# A nanobody interface on a *Bacillus manliponensis* helicase

A phenylalanine on a short strand marked the binding site on this *Bacillus manliponensis* helicase, with a leucine-bearing loop to one side and helices to the other. The target sequence may represent a single domain. All structures and outcomes described here were computed, not measured.

Target: MENDFTSYASLDLVEHFDFVTIDLQRKFFVVHIVEVKTDKILLKVFINYDEDDVRIEGDTAHYETMDIACLIESLKVTAKLCIENDLCNDEELETFLRS

Starting nanobody: QVQLQESGGGLVQAGGSLRLSCAASGRTDVLYAMGWFRQAPGKEREFVTAISRFSDSTNYADSVKGRFTISRDNAKNTAYLQMNSLKPEDTAVYYCAGVRLPLKRVGESDLYWGQGTQVTVSS

Computed backbone of the complex, before any changes:
Amino acid sequence: MENDFTSYASLDLVEHFDFVTIDLQRKFFVVHIVEVKTDKILLKVFINYDEDDVRIEGDTAHYETMDIACLIESLKVTAKLCIENDLCNDEELETFLRS
Amino acid sequence: QVQLQESGGGLVQAGGSLRLSCAASGRTDVLYAMGWFRQAPGKEREFVTAISRFSDSTNYADSVKGRFTISRDNAKNTAYLQMNSLKPEDTAVYYCAGVRLPLKRVGESDLYWGQGTQVTVSS
Repeated sequence: MENDFTSYASLDLVEHFDFVTIDLQRKFFVVHIVEVKTDKILLKVFINYDEDDVRIEGDTAHYETMDIACLIESLKVTAKLCIENDLCNDEELETFLRS
Repeated sequence: QVQLQESGGGLVQAGGSLRLSCAASGRTDVLYAMGWFRQAPGKEREFVTAISRFSDSTNYADSVKGRFTISRDNAKNTAYLQMNSLKPEDTAVYYCAGVRLPLKRVGESDLYWGQGTQVTVSS
């Protein structure tokens, strides 16, 4: 049975994550966390992977410290996948994750 | 690999309450949302609710709004579904589901699934 969810509004994602910059030579990543309902950018996350340096822009006051830490670790795992698999943009990443 | 294990299902009388839990294990660092679907006999699986792993953002199917509440505890990699004011039409197998970061549009094959837990509401 293929992709039944596309025929029904069965799962509404609350946020999605746009890897707007994937720079494999610098190992530098920019990710936008976007609210699905409004298309509003909630956070911008800047990752310098080799320096283990992460900077966040946006209002983090509504997030628990553990939630931010979990977000950062999940984004680092994704960045590592991009580096290890030479994924250079959001479309390549999406295709890889679905394979 | 992510594994999802539901618990808390059972038999309850109409008007009663149940609390479901879904514990995630394995590569939980790839999850960004968790939720529940349900499937009654002879019906298609339907969305019930979802919660962001990173915020308090939630979505509920219209049929459960005001009666069901989803919550999470990231330290335990667990989502909870508090079901109040249960009706016979809530009878179904409830499946926990997890969404892998950073997929934007997800089909059923893009989700991690639990094995399901039976909820039966008698009149």

Residues were numbered sequentially along each chain, without an antibody numbering scheme. Every mutation was in the nanobody, and each variant was compared with the parent, the best design up to that point.

## The CDR3 loop

R105N+V106P came out ahead of the starting design in the prediction. Asn105 kept the backbone hydrogen bond to target Arg98, while position 106 moved from target Leu11 to Tyr8 as the pose shifted. Proline may have stiffened the loop, and asparagine removed a positive charge near Arg98, but their effects were not separated. Both mutations were carried forward.

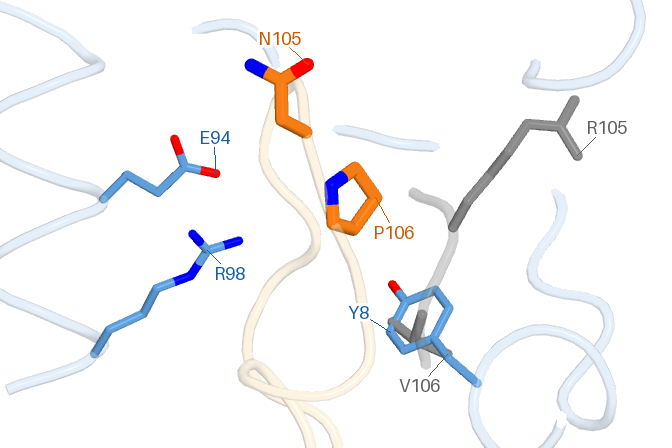
R105N+V106P is shown near target Tyr8, Glu94 and Arg98, with the old binder overlaid on the new pose, old side chains gray, new ones orange and target residues blue. These views use one predicted model apiece and draw its polar contacts as dashes; the discussion ignores those that don't recur across predictions.

L101I+S109A was inferior to the new parent by the score. Ile101 kept the contact with target Phe17 and added Leu75, but Ala109 could not make the hydrogen bond that serine had formed with target Arg98. That loss may have outweighed the extra packing.

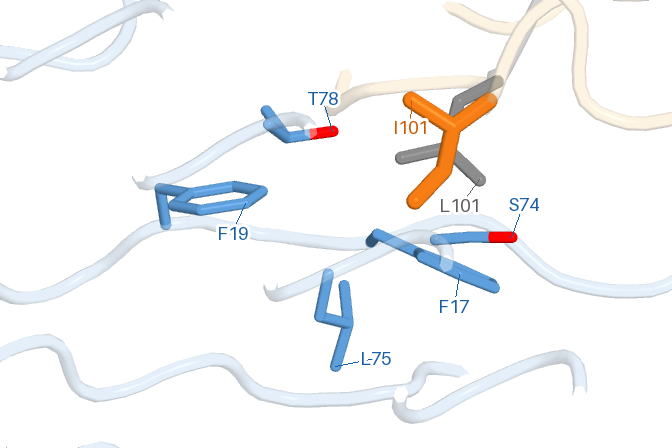
L101I is shown with target Phe17, Phe19 and Leu75.

L101F+D110P was predicted to weaken binding greatly. Phe101 reached target Ser74 and Leu75 as well as Phe17, and the pose moved. Pro110 only rested against target Arg98, where aspartate had formed a salt bridge, and nanobody Ser109 lost its hydrogen bond there too. Added hydrophobic contact apparently did not make up for these polar pairings.

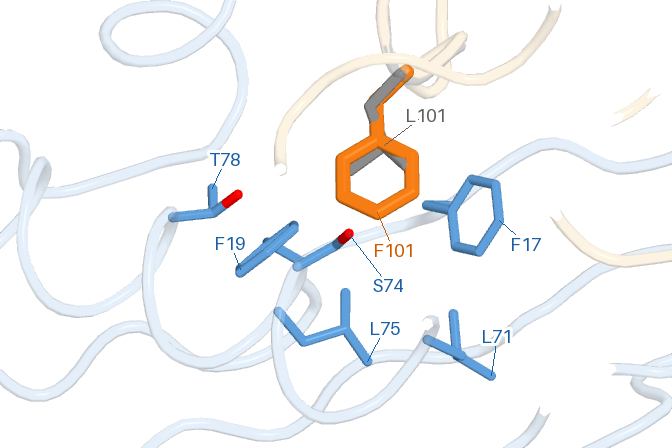
L101F is shown with target Phe17, Ser74 and Leu75.

## CDR2 and the base of CDR3

S55K+D110R fell far behind in the prediction. Lys55 lay against target Cys70 in an altered pose, whereas serine had made no lasting contact in this parent. Arg110 lost the salt bridge to target Arg98 and found no other partner, as might be expected when an attractive charge is reversed.

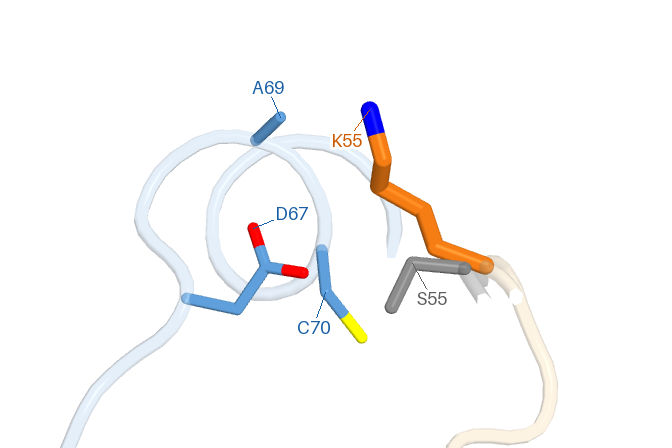
S55K is shown near target Asp67 and Cys70, with the old binder overlaid on the new pose.

By the score, L111I+Y112R was inferior. Position 111 exchanged target Ser7 for Leu11 while keeping Tyr8. Arg112 made no persistent contact, although tyrosine had only grazed target Leu97. The pose shifted with both gains and losses elsewhere, leaving no clear cause.

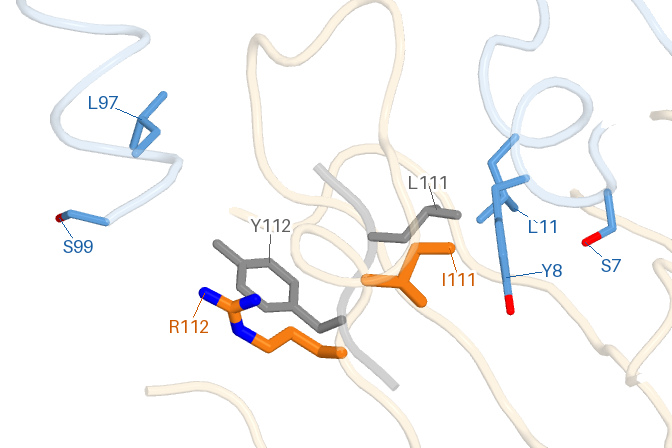
L111I+Y112R is shown with target Tyr8, Leu11 and Leu97.

For V99D+G107F, the prediction was much weaker binding. Asp99 still lay against target Leu11, putting a carboxylate where valine had offered a hydrophobic surface, which was probably costly. Phe107 reached target Glu94 in a shifted pose, but replacing glycine may also have restricted the loop.

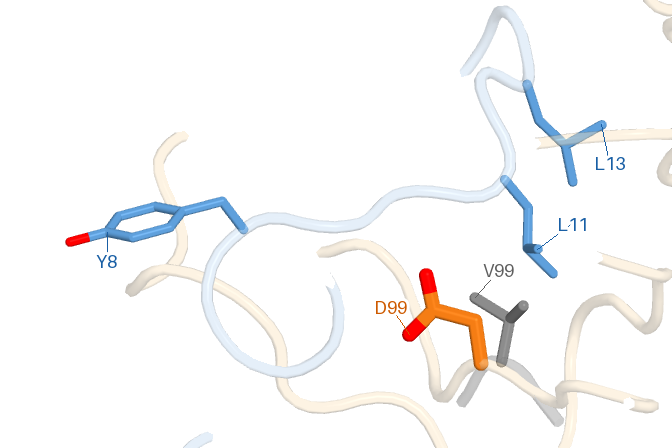
V99D is shown with target Tyr8, Leu11 and Leu13.

F54M+L111T came out behind the parent. Phe54 had covered Cys70, Leu71 and Ser74 on a target helix, whereas methionine only brushed Ser74. The smaller, polar Thr111 lost target Ser7 and Tyr8, and framework residues Phe37 and Phe47 disengaged from target Leu11. Two separate patches thus lost packing.

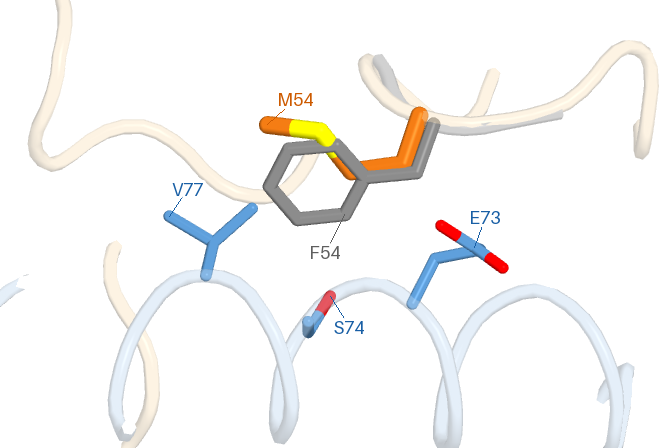
F54M is shown near target Glu73, Ser74 and Val77, with the old binder overlaid on the new pose.

## CDR1 and CDR3 against the target helices

D29S+L101G came out far ahead in the prediction. Ser29 kept the backbone hydrogen bond to target Ser74 and rested on Glu73 instead of Val77. Gly101 gave up target Phe17 and only skimmed Leu97. In the new pose, nanobody Tyr32 packed on target Leu75 and hydrogen-bonded to Thr78 and the Ser74 backbone.

Removing the leucine plausibly made room for Tyr32, and removing the aspartate may have eased the approach to the acidic Glu73. Neither mutation was tested alone, and both entered the parent.

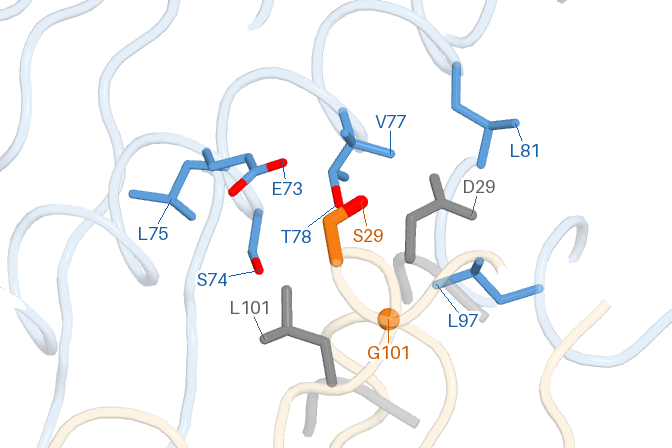
D29S+L101G is shown with target Glu73, Ser74, Leu75, Thr78 and Leu97.

L103Y+G107K was markedly inferior to this parent by the score. Tyr103 touched the same target residues as leucine (Glu94, Leu97 and Arg98), and Lys107 found no steady partner. Nanobody Pro106 lost the backbone hydrogen bond it had formed with target Leu11 in the parent, suggesting that the loop's shape had been disturbed.

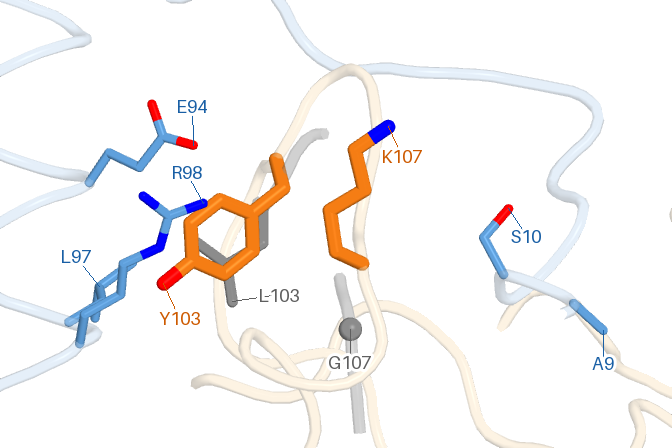
L103Y+G107K is shown with target Ser10, Glu94, Leu97 and Arg98.

## CDR2 and the surrounding loops

R53Q+S55G was predicted to weaken binding substantially. Arg53 had been in marginal contact with target Asp67 and Cys70, while Gln53 hydrogen-bonded to Ser74. Gly55 lost the hydrogen bond to target Glu15 and the packing on Tyr63 that serine made in this parent. As the pose changed, nanobody Ser29 lost its hold on the helix and Tyr32 left target Phe17.

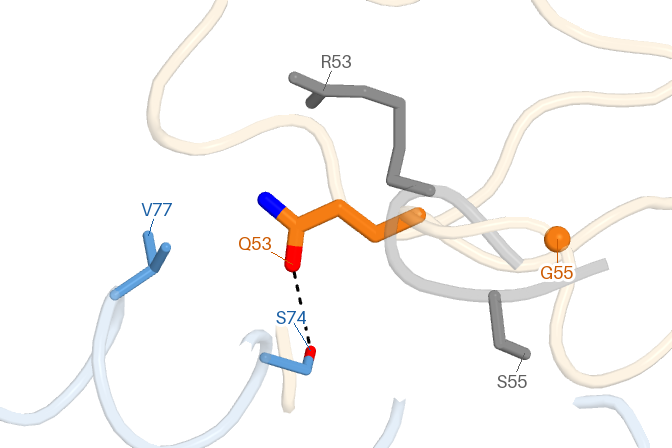
R53Q+S55G is shown near target Ser74 and Val77, with the old binder overlaid on the new pose.

The score placed Y32Q+P102N far below the parent. Gln32 turned to target Leu13 and the Glu15 backbone, abandoning the tyrosine's contacts with Phe17, Ser74, Leu75 and Thr78. Asn102 kept target Phe17 and Leu97 and gained Leu93, but lost Phe19 and Thr78. Two amides were probably poor substitutes for rings on this largely hydrophobic surface.

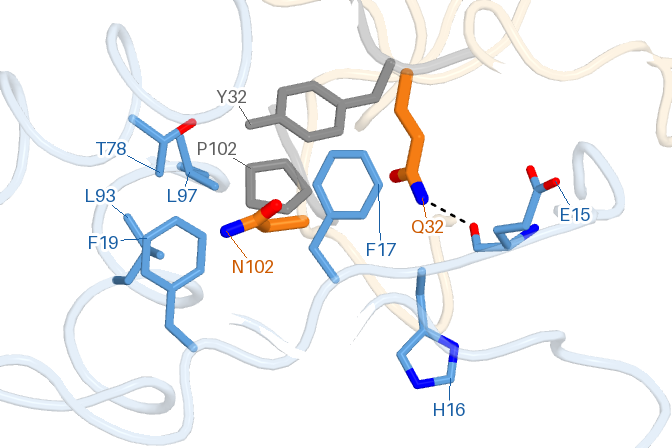
Y32Q+P102N is shown with target Glu15, Phe17, Phe19, Thr78 and Leu97.

S29Y+P106F was inferior by the score. Tyr29 retained the serine's contacts and spread onto target Cys70 and Val77. Phe106 packed on target Leu11 but lacked the proline's backbone hydrogen bond to it and its contact with Leu13. Loop geometry may have mattered more than added aromatic surface.

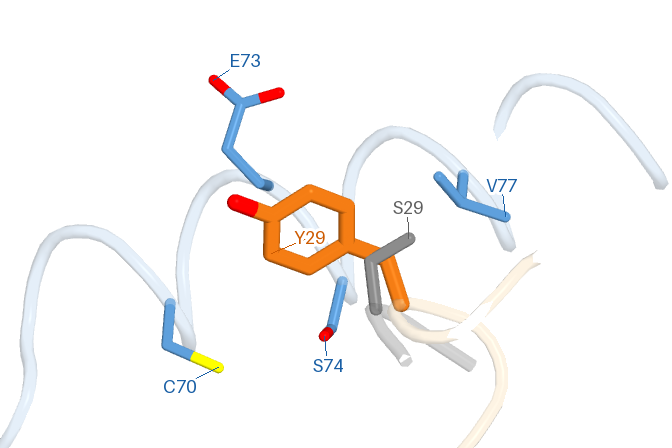
S29Y is shown with target Cys70, Glu73, Ser74 and Val77.

## The target's Leu11 loop and adjoining strand

With N59H+L111M, predicted binding weakened sharply. Asn59 had hydrogen-bonded to the backbone of target Asp12 and Leu13 and packed on Val14, whereas histidine engaged only Asp12. Met111 kept target Leu11 and added Ser10. The lost fit between an amide and the loop backbone seemed the likelier cause.

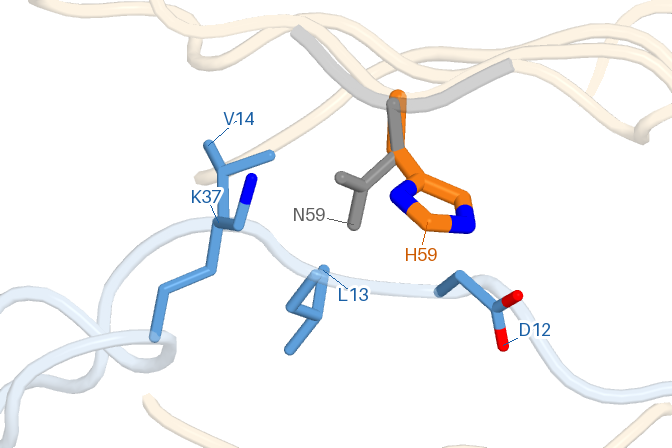
N59H is shown with target Asp12, Leu13 and Val14.

A50M+K104F finished behind in the prediction. Met50, like alanine, contacted only target Leu11. Phe104 stayed on target His16 and made a backbone hydrogen bond to Glu94, but could not replace the lysine's salt bridges with Asp18 and Asp90. The bond between nanobody Pro106 and the target Leu11 backbone also disappeared.

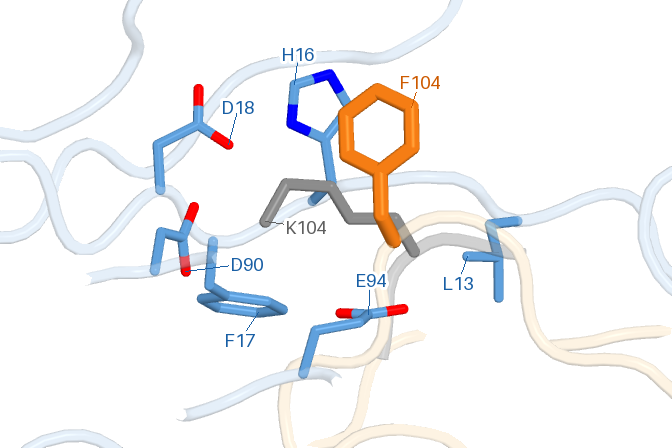
K104F is shown with target His16, Asp18, Asp90 and Glu94.

S57Q+K104R was about level with the parent by the score and was not carried forward. Gln57 packed on target Val14 as serine had. Arg104 kept target His16 and the salt bridge to Asp18, though not the one to Asp90. Set beside the phenylalanine variant, this suggested that either basic side chain could serve here.

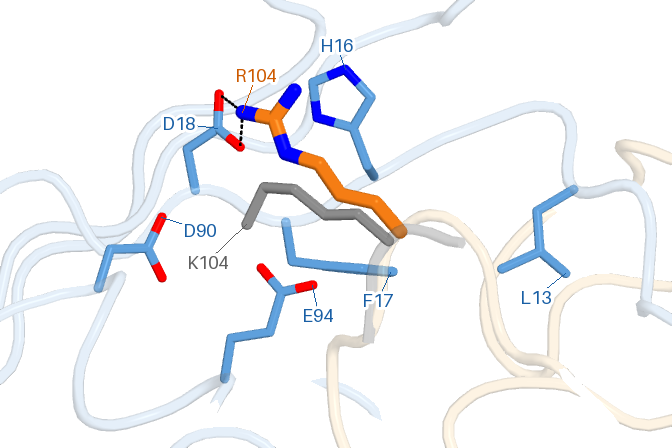
K104R is shown with target His16, Asp18 and Asp90.

## The three CDRs along the helices and strand

S29L+R100V was predicted to weaken binding. Leu29 added target Val77 to the serine's contacts, but Val100 lost the arginine's hydrogen bond to the backbone of target Leu97. Farther away, framework Arg72 lost its salt bridge with target Asp67. As with tyrosine, a larger residue at position 29 did not offset losses elsewhere.

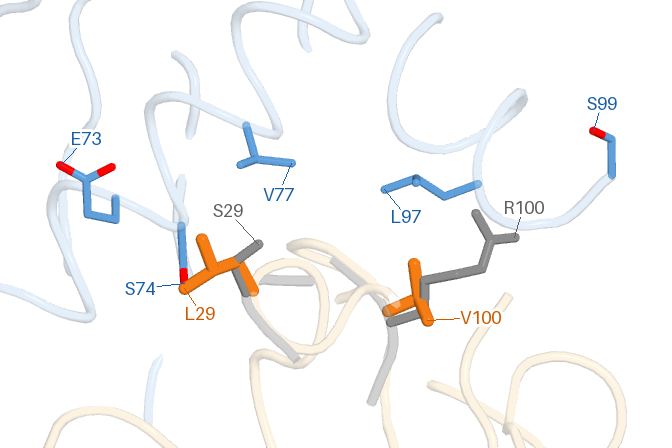
S29L+R100V is shown with target Glu73, Ser74, Val77 and Leu97.

R53Q+S57T trailed far behind in the prediction. Position 53 remained barely in contact with the target, and Thr57 still packed on target Val14, so the contacts did not explain the drop. Both variants containing R53Q fared poorly, hinting that its positive charge mattered near target Asp67, although the mutation was never isolated.

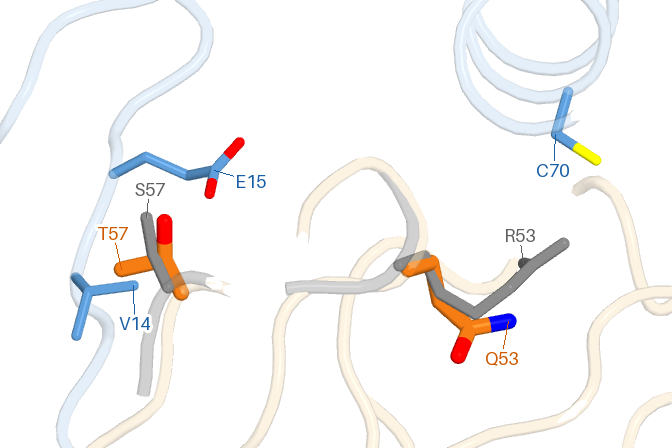
R53Q+S57T is shown with target Val14, Glu15 and Cys70.

S52N+F54W proved greatly inferior by the score. Asn52 preserved the hydrogen bond to target Glu15. Trp54 kept target Phe17 and Leu71 but left Cys70 and Ser74, reaching Glu15, Ile33, Leu43 and Tyr63 instead. The larger ring may have been hard to accommodate despite its wider reach.

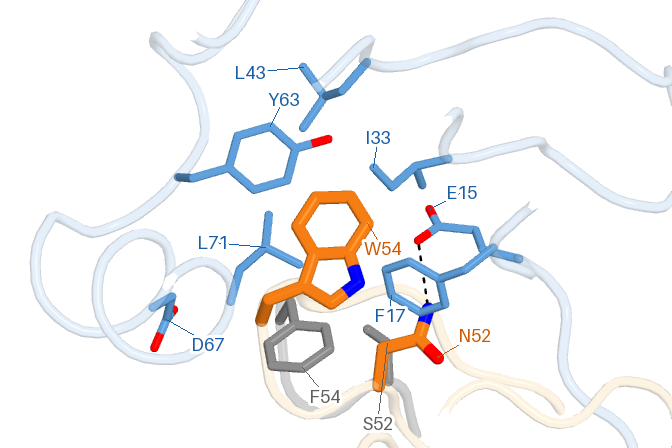
S52N+F54W is shown with target Glu15, Phe17, Ile33, Leu43, Tyr63 and Leu71.

Much weaker binding was predicted for P102W+P106Y. Trp102 gained target Leu93 and a hydrogen bond to Glu94 but lost Phe19 and Thr78. Tyr106 packed on target Tyr8 and Leu11, and a hydrogen bond to the Tyr8 backbone replaced the one to Leu11. The pose shifted, and nanobody Tyr32 lost its bond to target Ser74. Removing both prolines probably reshaped CDR3.

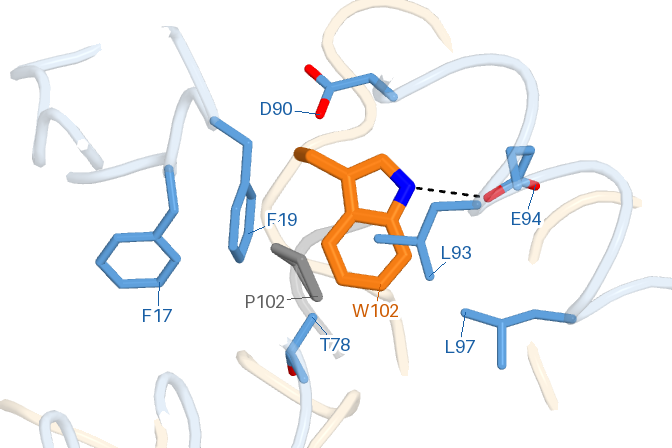
P102W is shown with target Phe17, Phe19, Leu93, Glu94 and Leu97.

## The complete interface

The best design carried D29S+L101G+R105N+V106P. It was far superior to the starting nanobody by the score, and its interface was predicted with confidence.

Final nanobody: QVQLQESGGGLVQAGGSLRLSCAASGRTSVLYAMGWFRQAPGKEREFVTAISRFSDSTNYADSVKGRFTISRDNAKNTAYLQMNSLKPEDTAVYYCAGVRGPLKNPGESDLYWGQGTQVTVSS

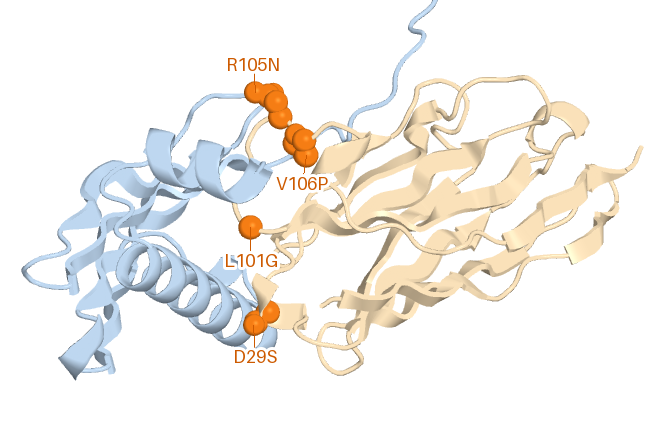
The final complex is shown with the target pale blue, the nanobody pale orange and side chains that differ from the start as orange spheres.

Because mutations came in pairs, preferences at single positions remained inferences. The predictions favored covering target Phe17 and the neighboring helices with three nanobody rings: Tyr32, which also hydrogen-bonded to the target, Phe54 and the compact Pro102. A glycine at 101 and a serine at 29 accompanied the best fit.

Around target Leu11, the predictions favored nonpolar side chains at nanobody positions 37, 47, 50, 99 and 111, with Pro106 and Asn59 bonding to the target loop's backbone. The favored polar contacts were a basic residue at 104 for target Asp18, Asp110 for target Arg98, Arg100 for the target Leu97 backbone, and serines at 52 and 55 for target Glu15.

The predictions argued against a charge facing target Leu11, loss of the acid facing target Arg98, and replacement of nanobody Arg53, Gly107 or the CDR3 prolines. They also disfavored extra bulk at positions 54, 101 and 102, where variants that touched more of the target still came out behind.